Reading the interface of a minibinder for OsmC

The target is osmotically inducible protein OsmC from Actinomycetes: MAEAYGVVVSAGSLRSSSDEAWRLPHRWTDEGVAVEAAFTGAHLLHLAAAGCVLNDVYREATRLGTALAGVRVSAQGGFDDEWASTGVTYVVEVDTGASSDEVARLLAVVDQVAEIPRAIRAGAPVTRTAEPGAQG

The starting design is a 64-residue minibinder: MRLVYESDTLRFDDRDYLIVFAYERQPDGTLRPLPPRVYPLGGAPPNSGEFEAAVARVIARRLR

Co-folded model of the target and the binder:
Amino acid sequence: MAEAYGVVVSAGSLRSSSDEAWRLPHRWTDEGVAVEAAFTGAHLLHLAAAGCVLNDVYREATRLGTALAGVRVSAQGGFDDEWASTGVTYVVEVDTGASSDEVARLLAVVDQVAEIPRAIRAGAPVTRTAEPGAQG
Amino acid sequence: MRLVYESDTLRFDDRDYLIVFAYERQPDGTLRPLPPRVYPLGGAPPNSGEFEAAVARVIARRLR
């Protein structure tokens, strides 16, 4: 069975208590985020997606006035025999007093606007520059 | 309350639709399915039996 390189980002009431989680400051929560991942390219790809989604959930909830006690986003995906990604999937869990319909609408917006999942769907070009500092 | 979400896409008549699957996490850790929601990307969903059948196939694939 192919490895899925799964990661989890969590905050608020759903923040992981694992001793192995990375603890990082977080714009949207005072306590910060917990990250359960490994430092490999595959895990980091999935972490970029999960982190972007988690942050966009907080941003959109703030815009809509939806109260969230906590958020957990997991992401994973496989690679074929030539090491091409076969897809990235993510799951969102929220702890909230809002209705399931309100949250579903919020998450539908997040899926459409979240920039890292969009970049992955589009296959953003990646180039290497020859000159240090010229990227500025 | 703890709500868990995943989604899938459906292409129908050259348009994309997002199908959001929702679950309520129970105190024992299990997930209870809630009715899925369909969100069109620009306009109302088609009112047709063919569209409803396409949605039903996506739902059945995930709940088998």

The site consists mainly of a target strand, Tyr90 to Thr96, and the following helix, Ser100 to Gln112. The binder's first strand pairs with the target strand through backbone hydrogen bonds, while binder Tyr5, Leu18 and Tyr39 lie against the helix. All structures and binding effects here are model predictions, so experiments might show otherwise. Each variant edits the parent, meaning the best binder so far.

Problem: Does changing methionine 1 to arginine sacrifice predicted binding strength?

Solution: No, predicted strength improves, and this variant becomes the parent. Either residue opens the first strand with a backbone hydrogen bond to target Thr96, so the contacts do not explain the gain.

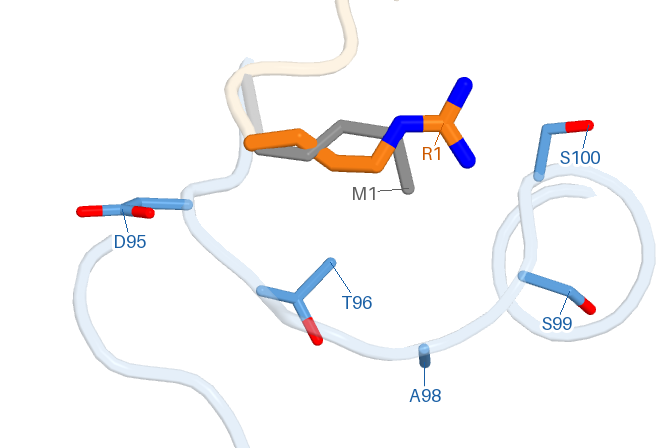
Methionine 1 to arginine, with the old side chain gray, the new one orange, and target residues including Thr96 and Ser99 blue. Here and below, any dashes link polar atoms that lie close in one sampled model; the text counts only contacts that most of the models share.

Problem: If serine 7 to isoleucine went into the binder, would the modelled complex be more or less stable?

Solution: More stable in the model, and the edit is kept. On the first strand, serine only grazes target Asp111, whereas isoleucine rests against both Leu107 and Asp111. The larger nonpolar side chain probably covers this part of the helix better.

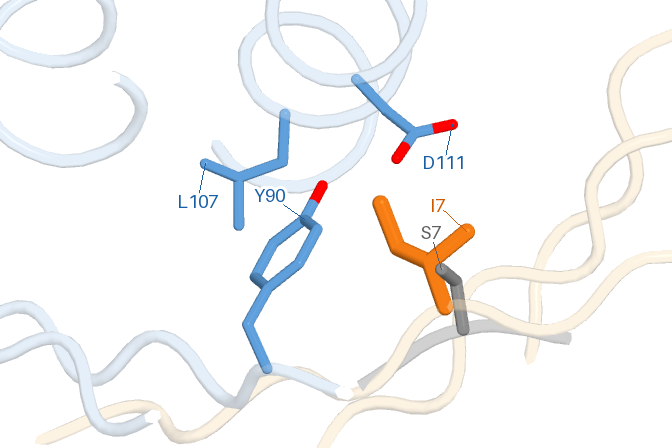
Serine 7 to isoleucine, beside target Tyr90, Leu107 and Asp111.

Problem: What do tyrosine 39 to phenylalanine and leucine 41 to valine together do to predicted affinity?

Solution: They raise it, and both carry forward. On the fourth strand, phenylalanine gives up a hydrogen bond to the backbone of target Arg105 but still covers Ala104, Arg105 and Ala108. In the adjoining loop, valine touches target Gln112 more lightly than leucine. Neither edit can be credited alone.

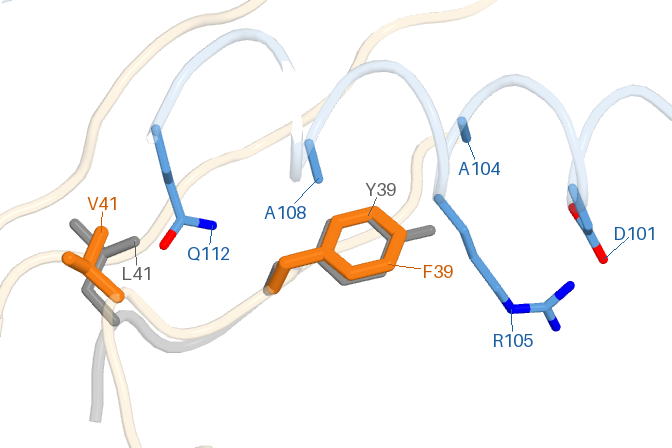
Tyrosine 39 to phenylalanine and leucine 41 to valine, with target Ala104, Arg105, Ala108 and Gln112.

Problem: Does combining arginine 1 to methionine with tyrosine 5 to valine sacrifice predicted strength?

Solution: Yes, and the parent stays. Valine keeps the backbone pairing and the contact with target Leu107, but loses Val103, Ala104 and a hydrogen bond to the Ser100 backbone. Methionine adds contact with target Ser99. Losing the ring plausibly hurts, though this variant also undoes an earlier gain.

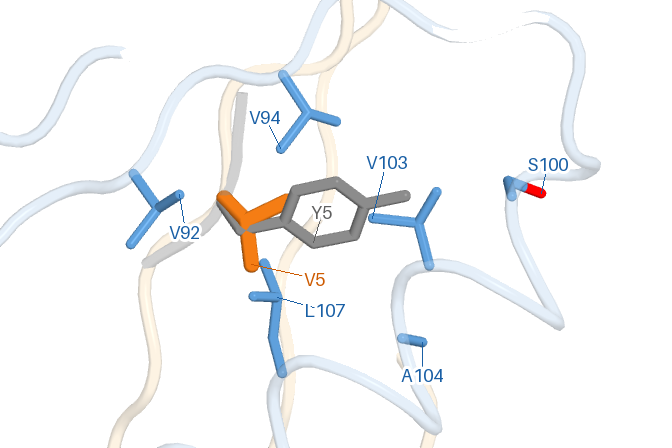
Tyrosine 5 to valine, facing target Ser100, Val103, Ala104 and Leu107.

Problem: Would phenylalanine 39 to leucine make the complex more or less stable?

Solution: Less stable, by prediction, so phenylalanine remains. Leucine only brushes target Ala104 and Ala108 and loses Arg105. A flat ring seems better able to span this helix surface.

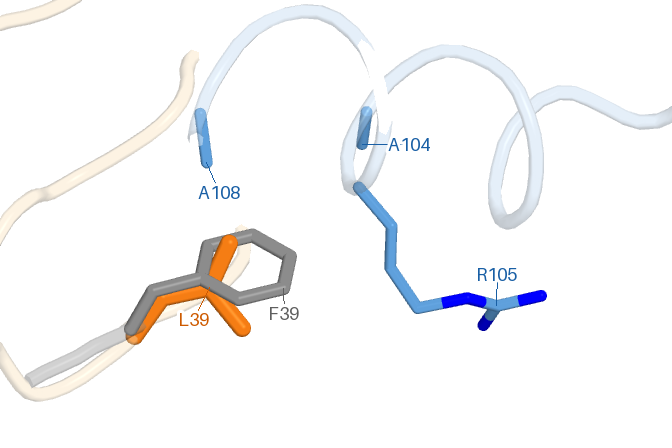
Phenylalanine 39 to leucine, near target Ala104, Arg105 and Ala108.

Problem: What does alanine 53 to glutamate do to affinity?

Solution: It leaves predicted affinity about the same and is not adopted. This position on the binder's helix has no lasting contact with the target in either form.

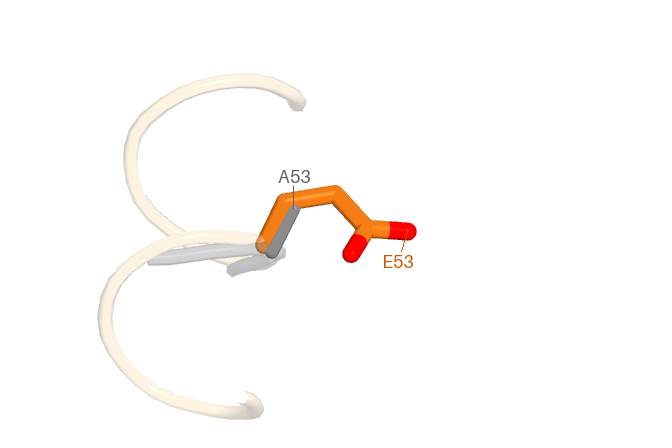
Alanine 53 to glutamate, with no target residue close enough to draw.

Problem: Does leucine 18 to tryptophan sacrifice binding strength?

Solution: Yes, predicted strength drops, and leucine stays. From the second strand, both residues meet target Ala108, Asp111 and Gln112, and tryptophan even adds a hydrogen bond to Asp111. Its bulk may fit poorly enough to outweigh that bond.

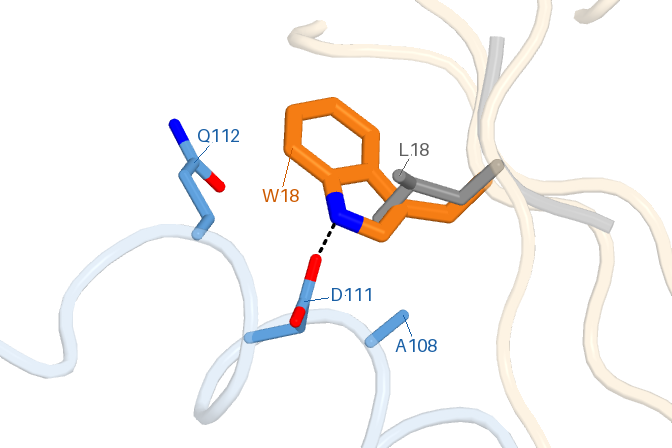
Leucine 18 to tryptophan, beside target Ala108, Asp111 and Gln112.

Problem: With arginine 37 changed to asparagine, would the complex be more or less stable?

Solution: About equally stable in the model, so the parent stands. This fourth-strand position loses its salt bridge to target Asp101 while still touching Ala104, which suggests that the charge pair adds little.

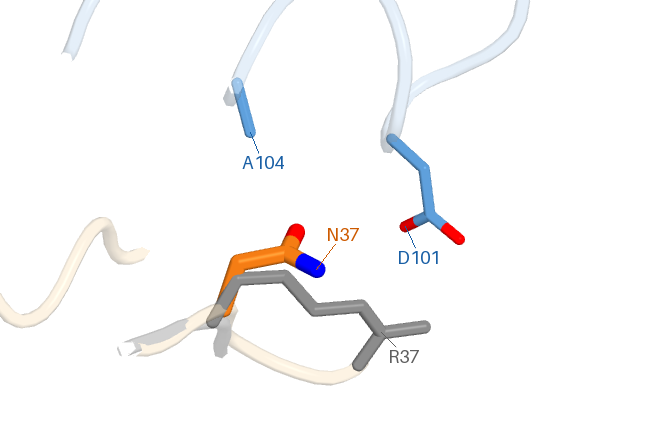
Arginine 37 to asparagine, with target Asp101 and Ala104.

Problem: What does valine 4 to alanine do to affinity?

Solution: It reduces computed affinity and is dropped. Both residues touch target Glu93, so the contacts offer no clear cause. Valine's greater preference for strands may help hold the pairing edge in shape.

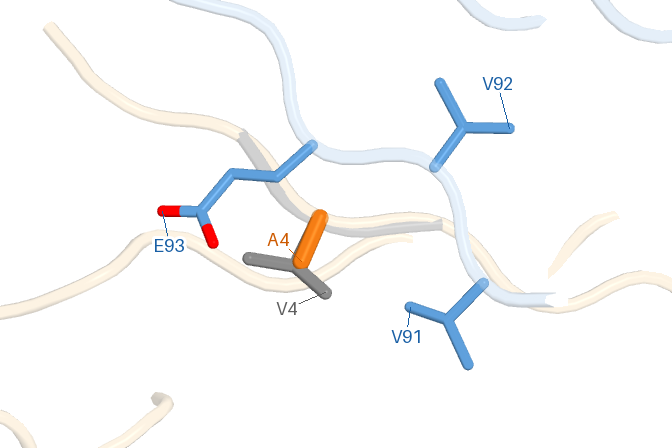
Valine 4 to alanine, alongside target Val91, Val92 and Glu93.

Problem: Does leucine 3 to lysine sacrifice binding strength?

Solution: Yes, the predicted loss is large, and leucine is retained. The backbone bond to target Val94 and the contact with Ser100 persist, but binder Tyr5 loses its hydrogen bond to the Ser100 backbone. A charge may be hard to accommodate where the target's strand turns toward its helix.

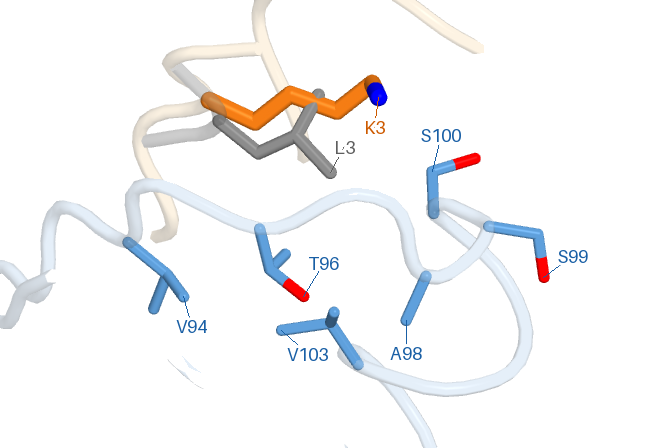
Leucine 3 to lysine, near target Val94, Thr96, Ser100 and Val103.

Problem: If tyrosine 5 to phenylalanine and valine 20 to phenylalanine went in together, would the complex be more or less stable?

Solution: Less stable, the model predicts, and neither is kept. Without its hydroxyl, position 5 loses the hydrogen bond to target Ser100. Position 20, on the second strand, moves from target Ala104 to Leu107 and Ala108, while binder Ile7 trades Leu107 and Asp111 for Tyr90. The missing bond, crowding or both could be responsible.

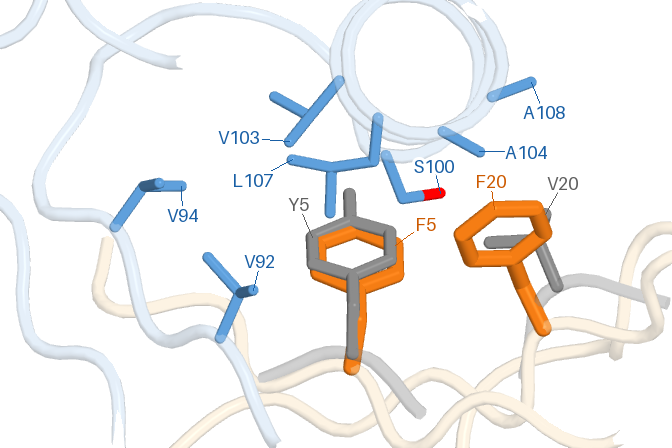
Tyrosine 5 and valine 20 each to phenylalanine, with target Ser100, Ala104, Leu107 and Ala108.

Problem: What does leucine 18 to phenylalanine do to affinity?

Solution: It sharply reduces predicted affinity, so the parent stays. The ring still meets target Asp111 and Gln112 but loses Ala108. As with tryptophan, a rigid aromatic shape may suit this spot poorly.

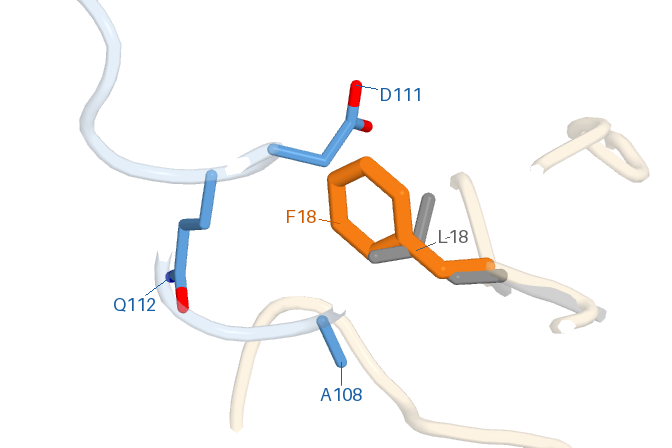
Leucine 18 to phenylalanine, beside target Ala108, Asp111 and Gln112.

Problem: Does phenylalanine 39 to valine sacrifice binding strength?

Solution: Yes, computed strength falls, and the edit is set aside. Valine reaches target Ala108 but loses Ala104 and Arg105. Together with the leucine variant, this suggests that nonpolar character needs the breadth of a ring here.

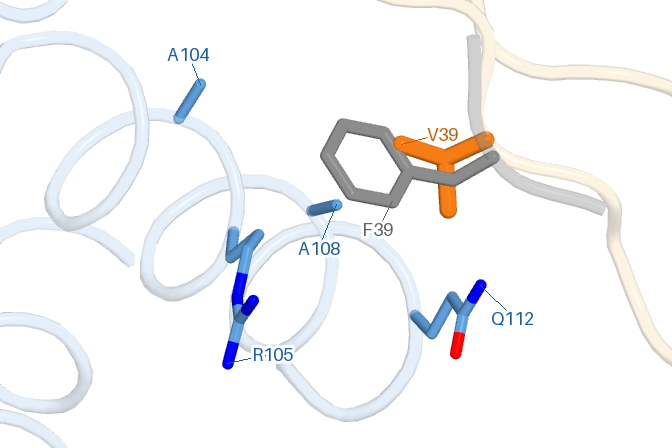
Phenylalanine 39 to valine, near target Ala104, Arg105 and Ala108.

Problem: Would valine 20 to methionine plus leucine 34 to tyrosine make the complex more or less stable?

Solution: Less stable as modelled, so neither carries forward. Methionine extends from target Ala104 to Leu107 and Ala108, and the loop tyrosine sits more fully against Ser100. However, binder Ile7 loses target Leu107 and binder Leu18 loses Gln112. A larger residue 20 may displace its neighbours, though no variant tests that alone.

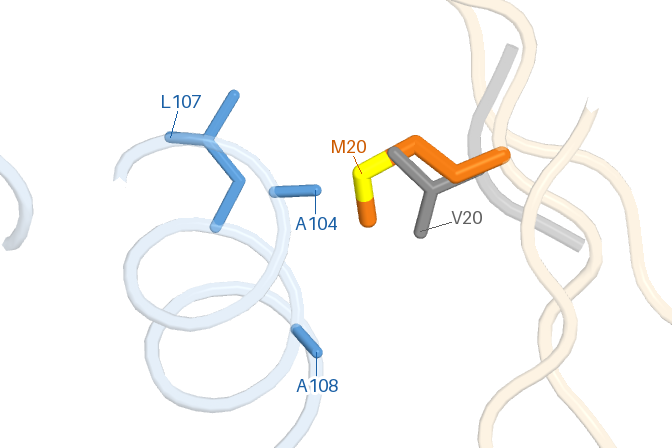
Valine 20 to methionine, facing target Ala104, Leu107 and Ala108.

Problem: What does isoleucine 7 to leucine do to affinity?

Solution: Predicted affinity hardly moves, and isoleucine stays. Leucine keeps target Asp111 and exchanges Leu107 for Tyr90, apparently a fair trade of nonpolar contact.

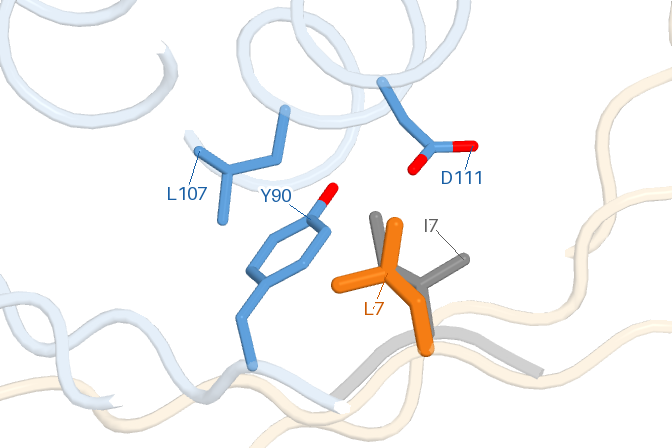
Isoleucine 7 to leucine, with target Tyr90, Leu107 and Asp111.

Problem: Does leucine 18 to tyrosine sacrifice binding strength?

Solution: Yes, predicted strength falls steeply, and the edit is discarded. Tyrosine touches target Ala108, Asp111 and Gln112 just as leucine does, so the contacts leave the loss unexplained. It does agree with the other aromatic variants at this position.

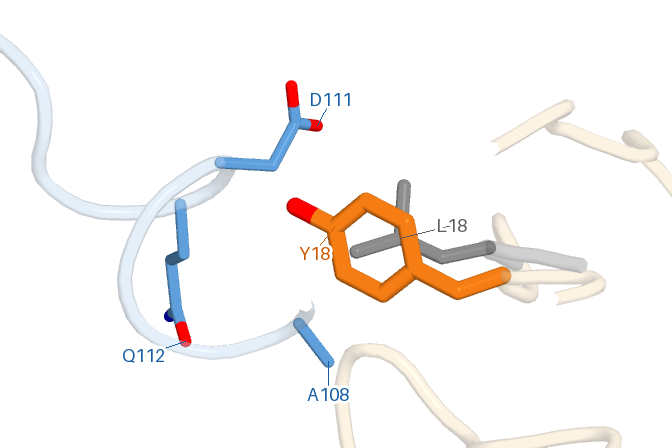
Leucine 18 to tyrosine, beside target Ala108, Asp111 and Gln112.

Problem: If proline 45 to leucine went into the binder, would the complex be more or less stable?

Solution: More stable by prediction, making this the new parent. Neither residue stays in touch with the target, so contacts give no explanation. Removing proline's backbone constraint might let this binder loop settle differently.

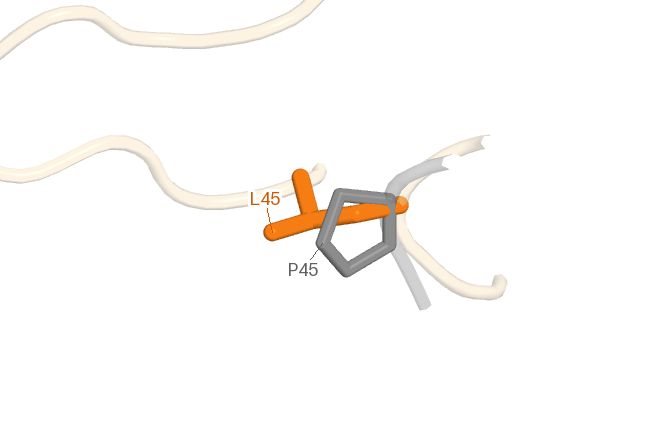
Proline 45 to leucine, with no target residue near enough to show.

Problem: What do glutamate 6 to glutamine and leucine 34 to glutamate together do to affinity?

Solution: They reduce predicted affinity and are left out. Position 6, on the first strand, still lies against target Val91, while binder Glu34 and Arg37 both gain hydrogen bonds to target Ser100. These bonds may not repay the cost of taking polar groups out of water, but the edits' effects cannot be separated.

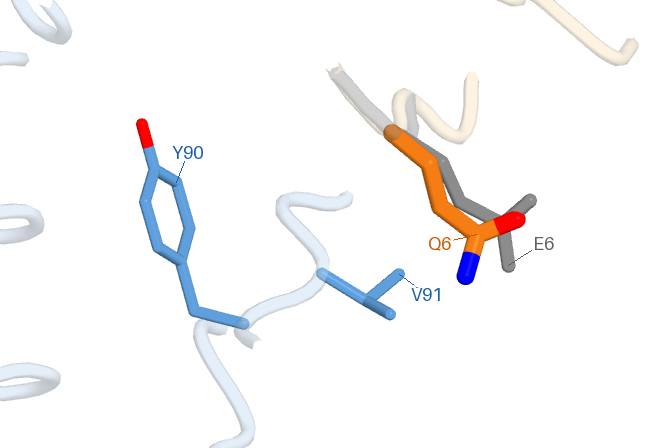
Glutamate 6 to glutamine, alongside target Tyr90 and Val91.

Problem: Does leucine 18 to lysine sacrifice binding strength?

Solution: No, predicted strength is roughly preserved, and the parent stays. Flexible lysine keeps leucine's contacts and adds a salt bridge to target Asp111, but it also approaches the positive charge of target Arg121. Attraction and repulsion may cancel.

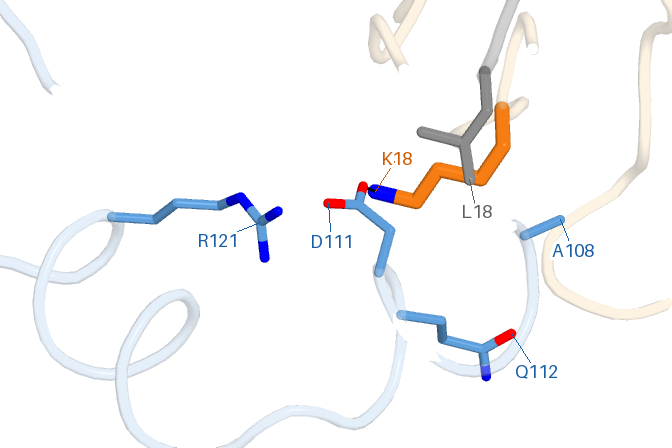
Leucine 18 to lysine, with target Ala108, Asp111, Gln112 and Arg121.

The best design overall is: RRLVYEIDTLRFDDRDYLIVFAYERQPDGTLRPLPPRVFPVGGALPNSGEFEAAVARVIARRLR

It carries methionine 1 to arginine, serine 7 to isoleucine, tyrosine 39 to phenylalanine, leucine 41 to valine and proline 45 to leucine. It is predicted to bind far better than the starting design, and its interface is modelled with confidence.

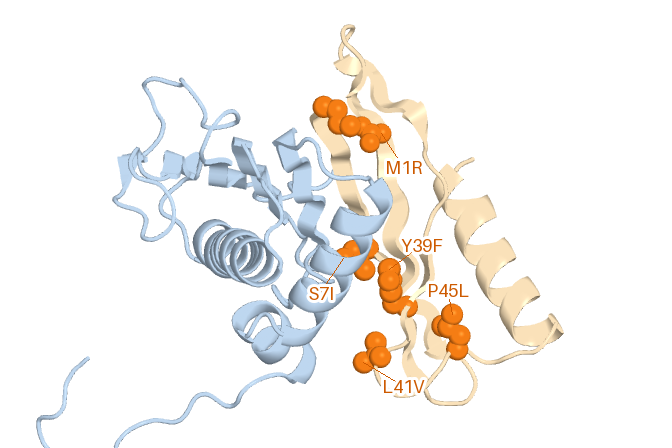
The final complex, with the target pale blue, the binder pale orange and side chains that differ from the start as orange spheres.

Against this target, the predictions favor a binder strand whose positions 1, 3 and 5 pair with the backbone of target Thr96, Val94 and Val92. Along that strand they prefer leucine at 3, valine at 4 and isoleucine or leucine at 7. Tyrosine at 5 appears useful for both its ring and its hydroxyl, although it is only ever changed alongside another edit. Over the target helix, they favor a broad ring at binder position 39, leucine at 18 (with lysine tolerated) and probably a small residue at 20. Binder Arg1 and Leu45 help for reasons the contacts do not reveal.

The predictions disfavor aromatic residues at 18, lysine at 3, alanine at 4 and smaller aliphatic residues at 39. They also give little reason to chase extra hydrogen bonds or salt bridges, since side chains that fit the target's surface seem to matter more.